Scientist: A glutamate sits on a strand of our target, a phosphatidylinositol kinase from Bacteroidota, amid other acidic residues and several hydrophobic ones. We are comparing variants of a nanobody aimed at that surface.

The target sequence is MRKAIVYCHDTEAGLLEESTPGRGYTFTYDKQYMMDRTHDPVSLTMPFREEPYQSGYLFPVFTNMLPEGANRKIVCRSWRLDEKDFFGLLLKIATHDTIGAITVKEVES

The starting nanobody is QLQLVESGGGLVQAGGSMRLSCAASRNIDTYNLGWHRQAPGKQRELVAKIDTGYTNYADSVKGRFTISRDNTKNTVYLQMNSLKVEDTAVYYCAAWVKVLEEEYWGQGTQVTVSS

Co-folded model of the target and the binder:
Amino acid sequence: MRKAIVYCHDTEAGLLEESTPGRGYTFTYDKQYMMDRTHDPVSLTMPFREEPYQSGYLFPVFTNMLPEGANRKIVCRSWRLDEKDFFGLLLKIATHDTIGAITVKEVES
Amino acid sequence: QLQLVESGGGLVQAGGSMRLSCAASRNIDTYNLGWHRQAPGKQRELVAKIDTGYTNYADSVKGRFTISRDNTKNTVYLQMNSLKVEDTAVYYCAAWVKVLEEEYWGQGTQVTVSS
Repeated sequence: MRKAIVYCHDTEAGLLEESTPGRGYTFTYDKQYMMDRTHDPVSLTMPFREEPYQSGYLFPVFTNMLPEGANRKIVCRSWRLDEKDFFGLLLKIATHDTIGAITVKEVES
Repeated sequence: QLQLVESGGGLVQAGGSMRLSCAASRNIDTYNLGWHRQAPGKQRELVAKIDTGYTNYADSVKGRFTISRDNTKNTVYLQMNSLKVEDTAVYYCAAWVKVLEEEYWGQGTQVTVSS
């Protein structure tokens, strides 16, 4: 199982979990994050709720952040990543210093 | 389980300086880090924190205290300058991650500021 803290505008927004590589994904919003009216959901397709979101594939809000085509091949070669390991790729590219609103940080077990 | 151990406290004259250290038992990269203090008869209050790379301070210590961290040593520091008698308290190191509902505290170190 791999886990990542998901930040929105440098604020802890939720927890992303991979229970089974490529198959089992859960996203849970932080309760205090949801209660602050100035905060936005991570995606319009994932409005605020207390119950976890579950999916058989990595949620589109995260896969849409990933490089595609030739860029994906280059990045995966550089990091020695399987091109199908979207979670692993996300952990490498969605770092704290990106311009995008959403970043992630892996939780080491 | 993360263990936190504070050191560097003691007796200091008003106007003096002191640096507190907090050693963590393992990697602290993913944690938010902070210093809290509790004066006798008062509730524990946040003094300084590093939250997702940003620092924040209680109004009473702004400009006098600086929080920093050294991830290679798994240590967080509180530099306290221009100390006042009102800064006398037990200072606690804390580490937390809200989405994991993890919160760890040290046992505290006494800081006493004499006039």

How do they meet?

Colleague: All the structures and binding outcomes here come from computation, and none from measurement. Numbering runs sequentially along each chain, with no antibody scheme. The glutamate is target E12, which hydrogen bonds with binder N32 in CDR1 and the backbone of K98 and V99 in CDR3. CDR3 also covers target I5, L15 and V107, while CDR2 lies by target D10 and CDR1 reaches target K105. Each mutant is built on, and compared with, the best so far, our working design.

Scientist: What does V to L at binder position 97 do? The valine rests against target I5.

Colleague: The mutant is predicted to bind worse. It has no reliable placement on the target, so contacts cannot explain the loss, though leucine's different shape may fit poorly.

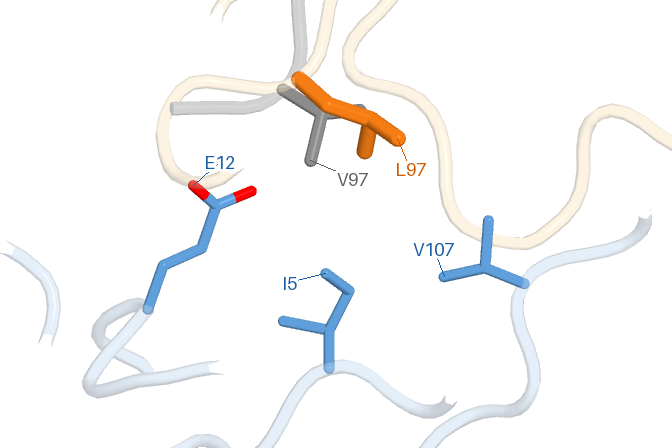
V to L at position 97 near target I5, E12 and V107, with the old side chain gray, the new one orange and target residues blue. These views use one predicted model apiece and draw its polar contacts as dashes; the discussion ignores those that don't recur across predictions.

Scientist: And N to W at position 32, which hydrogen bonds to target E12?

Colleague: Predicted binding is reduced, and the pose is uncertain. A bulky indole probably cannot reproduce the small amide's bond to the carboxylate.

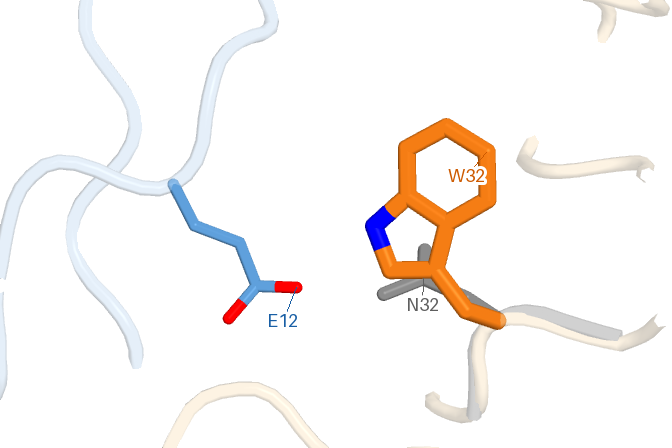
N to W at position 32, laid onto the earlier pose beside target E12.

Scientist: What about V to T at position 97, against target I5?

Colleague: The modelled interaction gets weaker, with no dependable pose. Threonine has nearly valine's shape, but its hydroxyl may be a poorer neighbour for isoleucine.

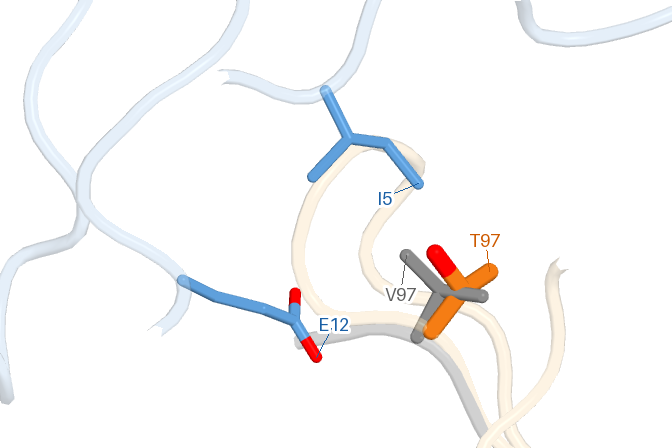
V to T at position 97, overlaid on the earlier pose near target I5 and E12.

Scientist: And V to R at position 97, at that same contact with target I5?

Colleague: It is predicted to bind far more tightly and becomes the working design. R97 still lies against target I5. Binder D29 trades its backbone hydrogen bond to target K105 for a salt bridge, and binder Y54 loses hold of target D10. Plausibly, arginine's hydrocarbon stem preserves packing while its charge suits the acidic surroundings.

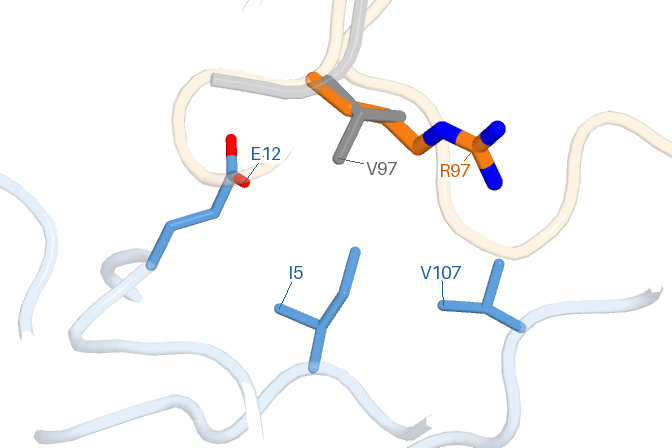
V to R at position 97, with target I5, E12 and V107.

Scientist: Binder V99 nestles among target I5, E12, G14 and D30. What happens with V to L at position 99?

Colleague: Predicted binding is greatly reduced, and no trustworthy pose emerges. The space may be too snug for an extra carbon.

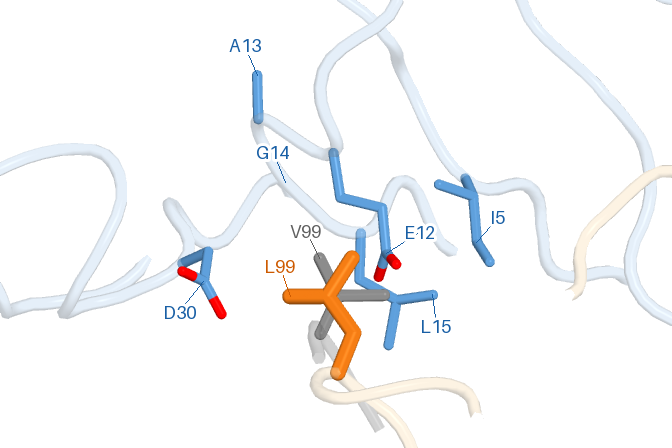
V to L at position 99 among target I5, E12, G14, L15 and D30.

Scientist: Take Y to F at position 54 with K to R at position 98. Y54 now has no steady contact, while K98 lies against target E12 and bonds to it through the backbone.

Colleague: Predicted binding is improved, and both substitutions join the working design. R98 keeps those contacts, hydrogen bonds to the backbone of target E12, forms salt bridges with target E12 and D30, and touches target Q32. F54 grazes target H9 and D10, and binder R26 meets target E108. The charge pairing could help, but neither substitution can be credited alone.

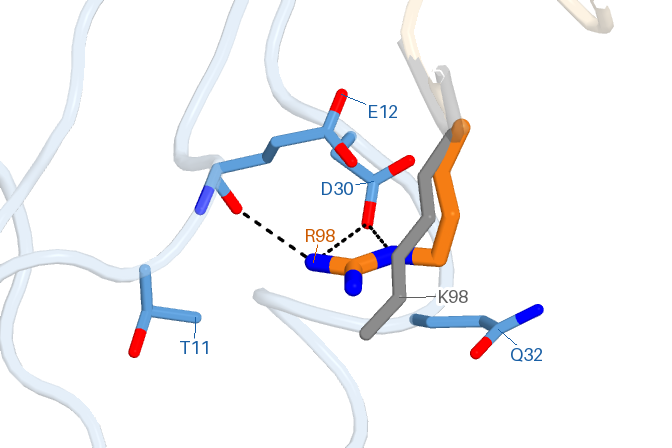
K to R at position 98, with target T11, E12, D30 and Q32.

Scientist: What of G to H at position 53, where glycine just brushes target D10?

Colleague: Predicted binding is essentially unchanged, so glycine stays. Histidine leans on target D10, but that extra contact apparently adds little.

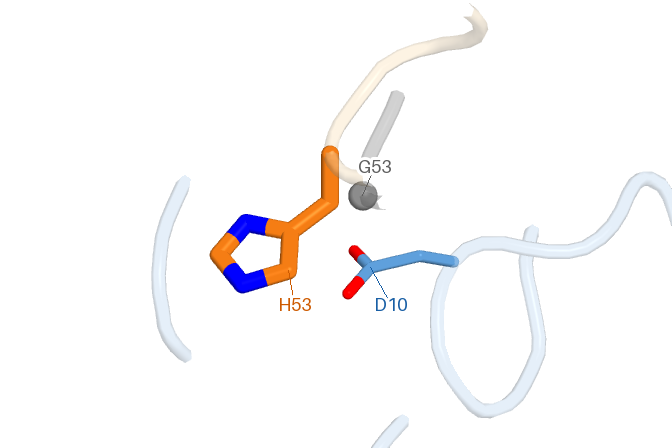
G to H at position 53 beside target D10.

Scientist: Suppose we pair G to N at position 53, by target D10, with R to Y at position 98, where arginine forms salt bridges with target E12 and D30.

Colleague: The modelled interaction stays about the same, and neither is kept. N53 hydrogen bonds to target D10, which binder F54 also contacts, while binder T30 loses a backbone bond to target Y7. Y98 lacks the salt bridges but retains the backbone bond and packing with target E12. Either those bridges are dispensable or the gains offset them.

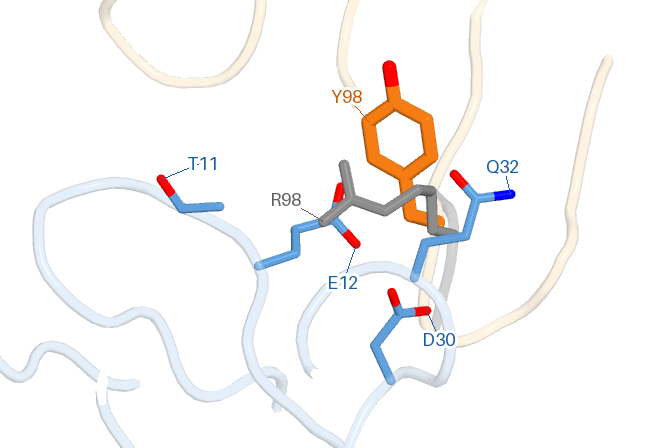
R to Y at position 98, with target T11, E12, D30 and Q32.

Scientist: In the working design, R97 touches target I5 and now also forms a salt bridge with target E108. What about R to Y at position 97?

Colleague: This mutant is predicted to bind far worse, and its placement is unresolved. A neutral, rigid ring presumably cannot replace a flexible chain with a charged tip.

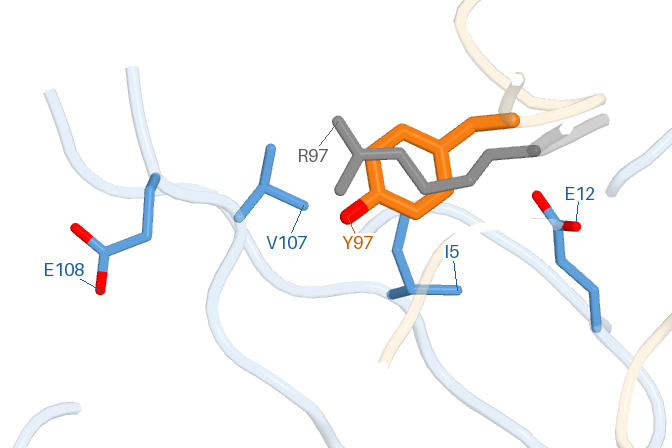
R to Y at position 97 near target I5, V107 and E108.

Scientist: Consider T to F at position 30 with V to N at position 99. T30 touches target K105 and bonds through its backbone to target Y7; V99 sits against target I5, G14, L15 and D30.

Colleague: The modelled interaction gets much weaker, with no reliable pose. Crowding at position 30 or a polar amide among hydrophobic neighbours at 99 could be responsible.

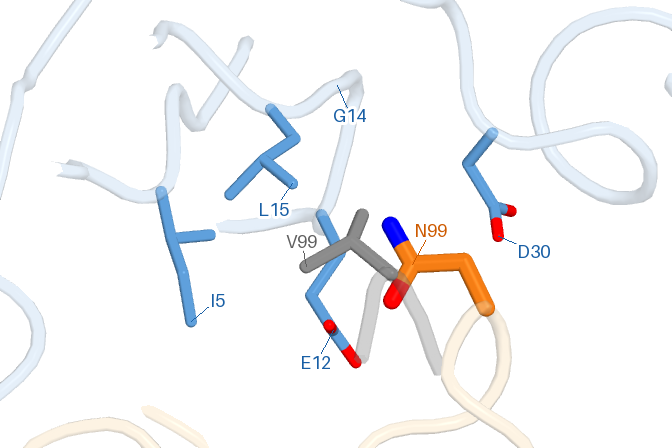
V to N at position 99, laid onto the earlier pose among target I5, G14, L15 and D30.

Scientist: How does G to K at position 53 fare, given glycine's faint contact with target D10?

Colleague: It is predicted to bind about equally well and is not carried forward. Lysine makes a salt bridge with target D10, but binder T30 loses its backbone bond to target Y7, so the effects may cancel.

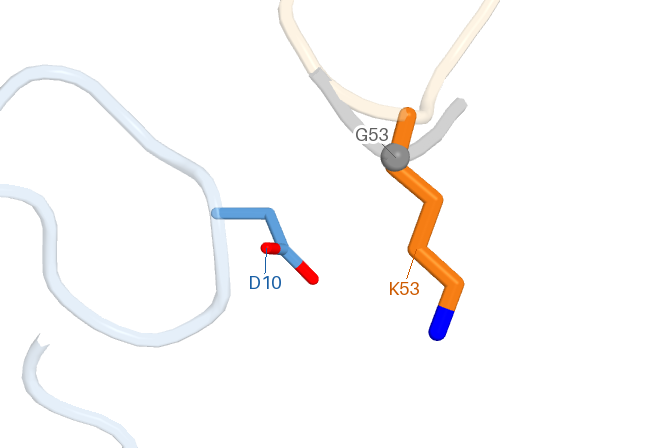
G to K at position 53 beside target D10.

Scientist: And G to N at position 53 alone, at the edge of target D10?

Colleague: Predicted binding is about unchanged, so G53 remains. Asparagine touches and hydrogen bonds to target D10 without evident benefit. That suggests the tyrosine at 98 in the earlier pair is roughly neutral too.

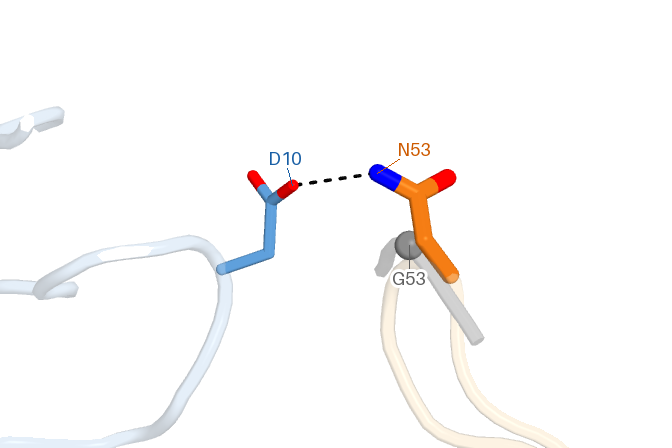
G to N at position 53 beside target D10.

Scientist: What about R to L at position 97, where arginine spans target I5 and E108?

Colleague: It is predicted to bind much more weakly, with no settled pose. Leucine could offer hydrophobic contact, but it lacks the reach and charge that probably matter here.

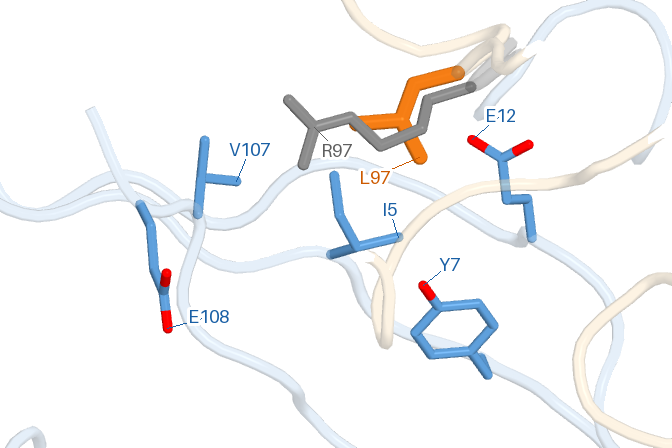
R to L at position 97, with target I5, Y7, V107 and E108.

Scientist: And T to F at position 30 by itself, where threonine meets target Y7 and K105?

Colleague: Predicted binding is sharply reduced. F30 keeps threonine's contacts and adds packing against target Y7, while binder R26 leaves target E108. Those changes hardly explain so large a loss, though the ring may displace CDR1. This substitution could account for the earlier pair's result, leaving asparagine at 99 unjudged.

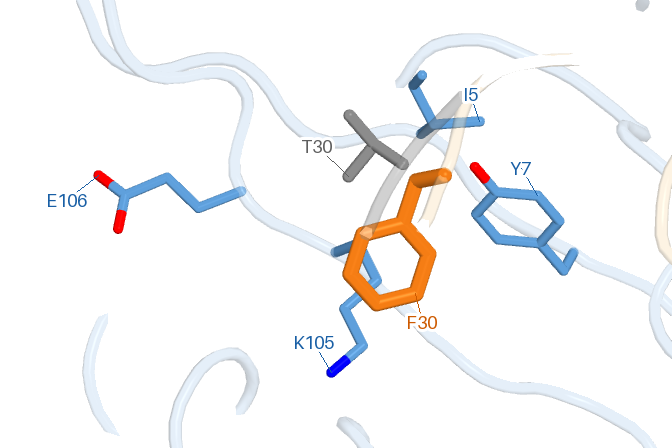
T to F at position 30 near target I5, Y7, K105 and E106.

Scientist: What does V to A at position 99 do, amid target I5, G14, L15 and D30?

Colleague: The mutant is predicted to bind worse. Alanine keeps the backbone bond to target E12 but loses the packing, and binder R26 and R97 both disengage from target E108. With leucine also disfavored, valine's size and shape seem to match this spot.

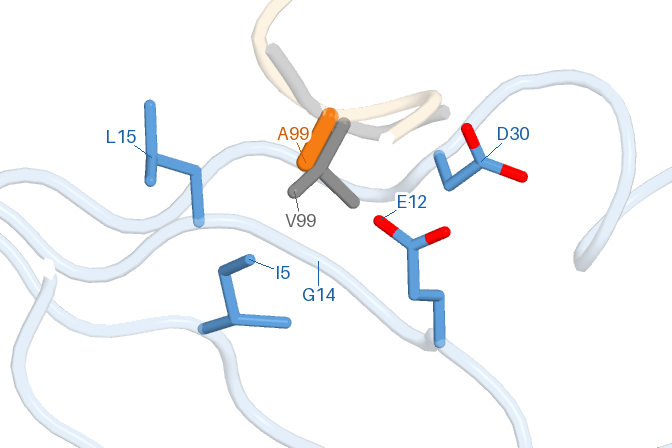
V to A at position 99 among target I5, E12, G14, L15 and D30.

Scientist: How about N to Y at position 32 with R to K at position 97? N32 bonds to target E12, and R97 contacts target I5 and E108.

Colleague: Together they make the modelled interaction far weaker and leave the pose uncertain. Tyrosine may crowd target E12, or lysine may be a poor substitute for arginine; this mutant cannot separate the two.

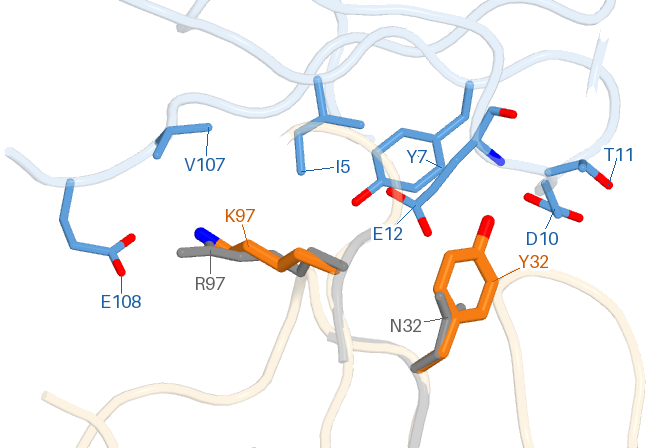
N to Y at position 32 and R to K at position 97, overlaid on the earlier pose near target I5, E12 and E108.

Scientist: Binder T52 lies against target Y7 and D10. What follows from T to G at position 52?

Colleague: It is predicted to bind better and becomes the working design. G52 only skims target D10, but binder F54 now rests on that aspartate and binder G53 makes a backbone-to-backbone hydrogen bond with it. Glycine's flexibility may let CDR2 settle closer. That apparently outweighs binder D51 approaching the like-charged target E12, and binder R98 losing its bond to that glutamate's backbone and its packing against target D30.

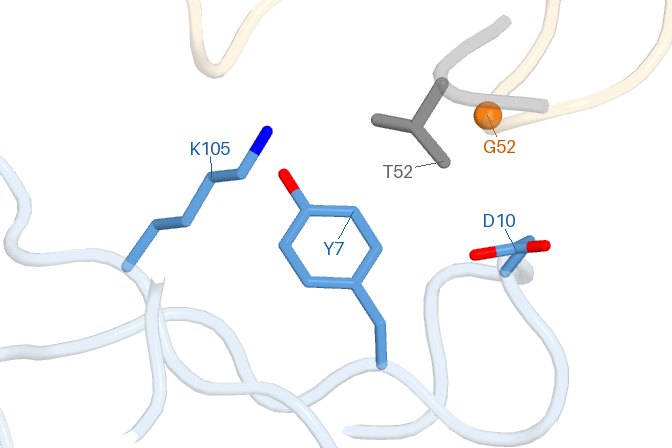
T to G at position 52, with target Y7, D10 and K105.

Scientist: And N to K at position 32 with G to H at position 53? N32 hydrogen bonds to target E12, and G53 to the backbone of target D10.

Colleague: Predicted binding is greatly reduced. K32 forms a salt bridge with target E12, but H53 lacks the backbone bond and binder F54 slips off target D10. Lysine may be too long, or histidine, tolerated earlier, may disrupt the loop now that it contains G52.

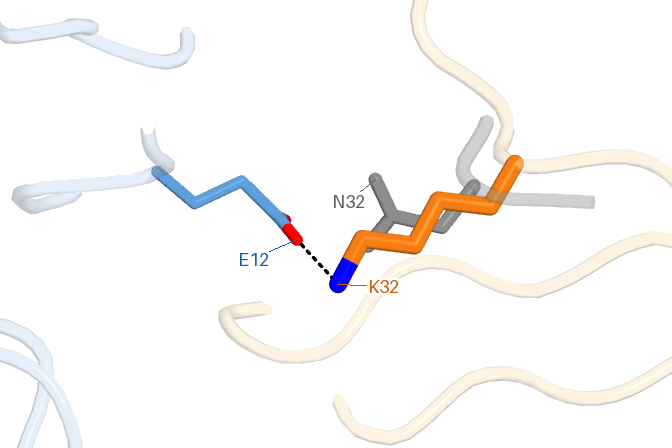
N to K at position 32 beside target E12.

Scientist: What about R to K at position 97 alone, against target I5 and E108?

Colleague: This mutant is predicted to bind far more weakly and has no dependable pose. Positive charge alone seems insufficient; arginine's longer reach and flat, hydrogen-bonding guanidinium may be needed. Lysine could therefore explain the earlier loss alongside tyrosine at 32.

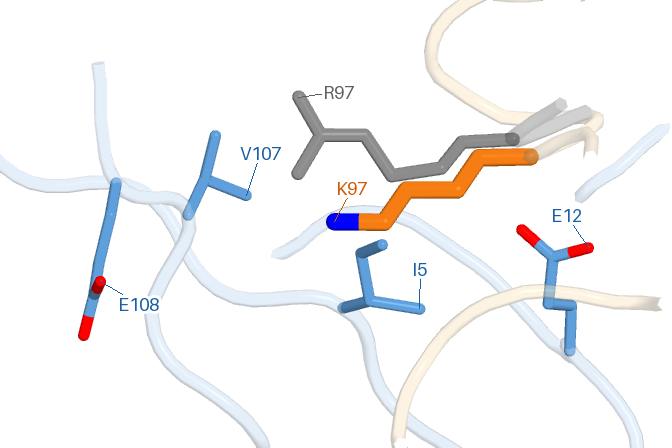
R to K at position 97 near target I5, E12, V107 and E108.

Scientist: Which design ranks highest overall?

Colleague: The one carrying T to G at position 52, Y to F at position 54, V to R at position 97 and K to R at position 98. It is predicted to bind far better than the start, with a confidently modelled interface.

Its sequence is QLQLVESGGGLVQAGGSMRLSCAASRNIDTYNLGWHRQAPGKQRELVAKIDGGFTNYADSVKGRFTISRDNTKNTVYLQMNSLKVEDTAVYYCAAWRRVLEEEYWGQGTQVTVSS

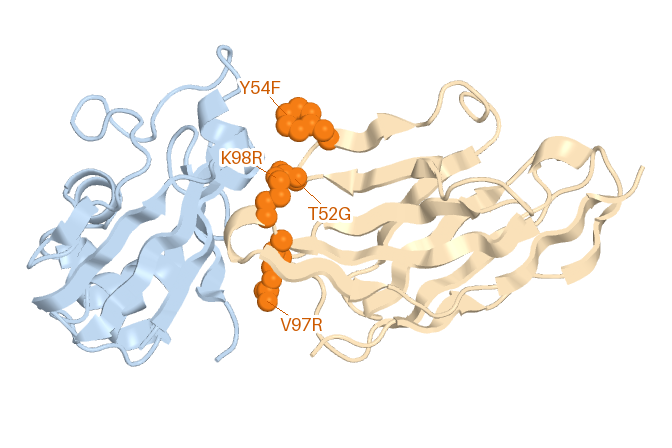
The whole final complex, with the target pale blue, the binder pale orange and side chains that differ from the start as orange spheres.

Scientist: So what does this target want from a binder?

Colleague: The predictions favor a CDR3 that combines close hydrophobic fit with well-placed charge. Binder position 97 prefers arginine, lying along target I5 and reaching target E108, over every alternative tried, including lysine. Position 99 prefers valine against target I5, G14 and L15, with its backbone bonded to target E12. Position 98 also bonds to that glutamate through its backbone and seems more tolerant, accepting arginine or tyrosine. Binder L100 covers target L15 and V107, and binder R26 and D29 pair with target E108 and K105 respectively, though no mutant tests them.

In CDR1, the predictions favor keeping the small, polar T30 and N32 and avoiding bulky rings. In CDR2, they favor glycine at 52, with G53 and F54 lying against target D10. Adding side-chain contacts at 53 brings no predicted gain, even with a salt bridge, so positive charge seems to help on this acidic surface only where the side chain's shape also fits.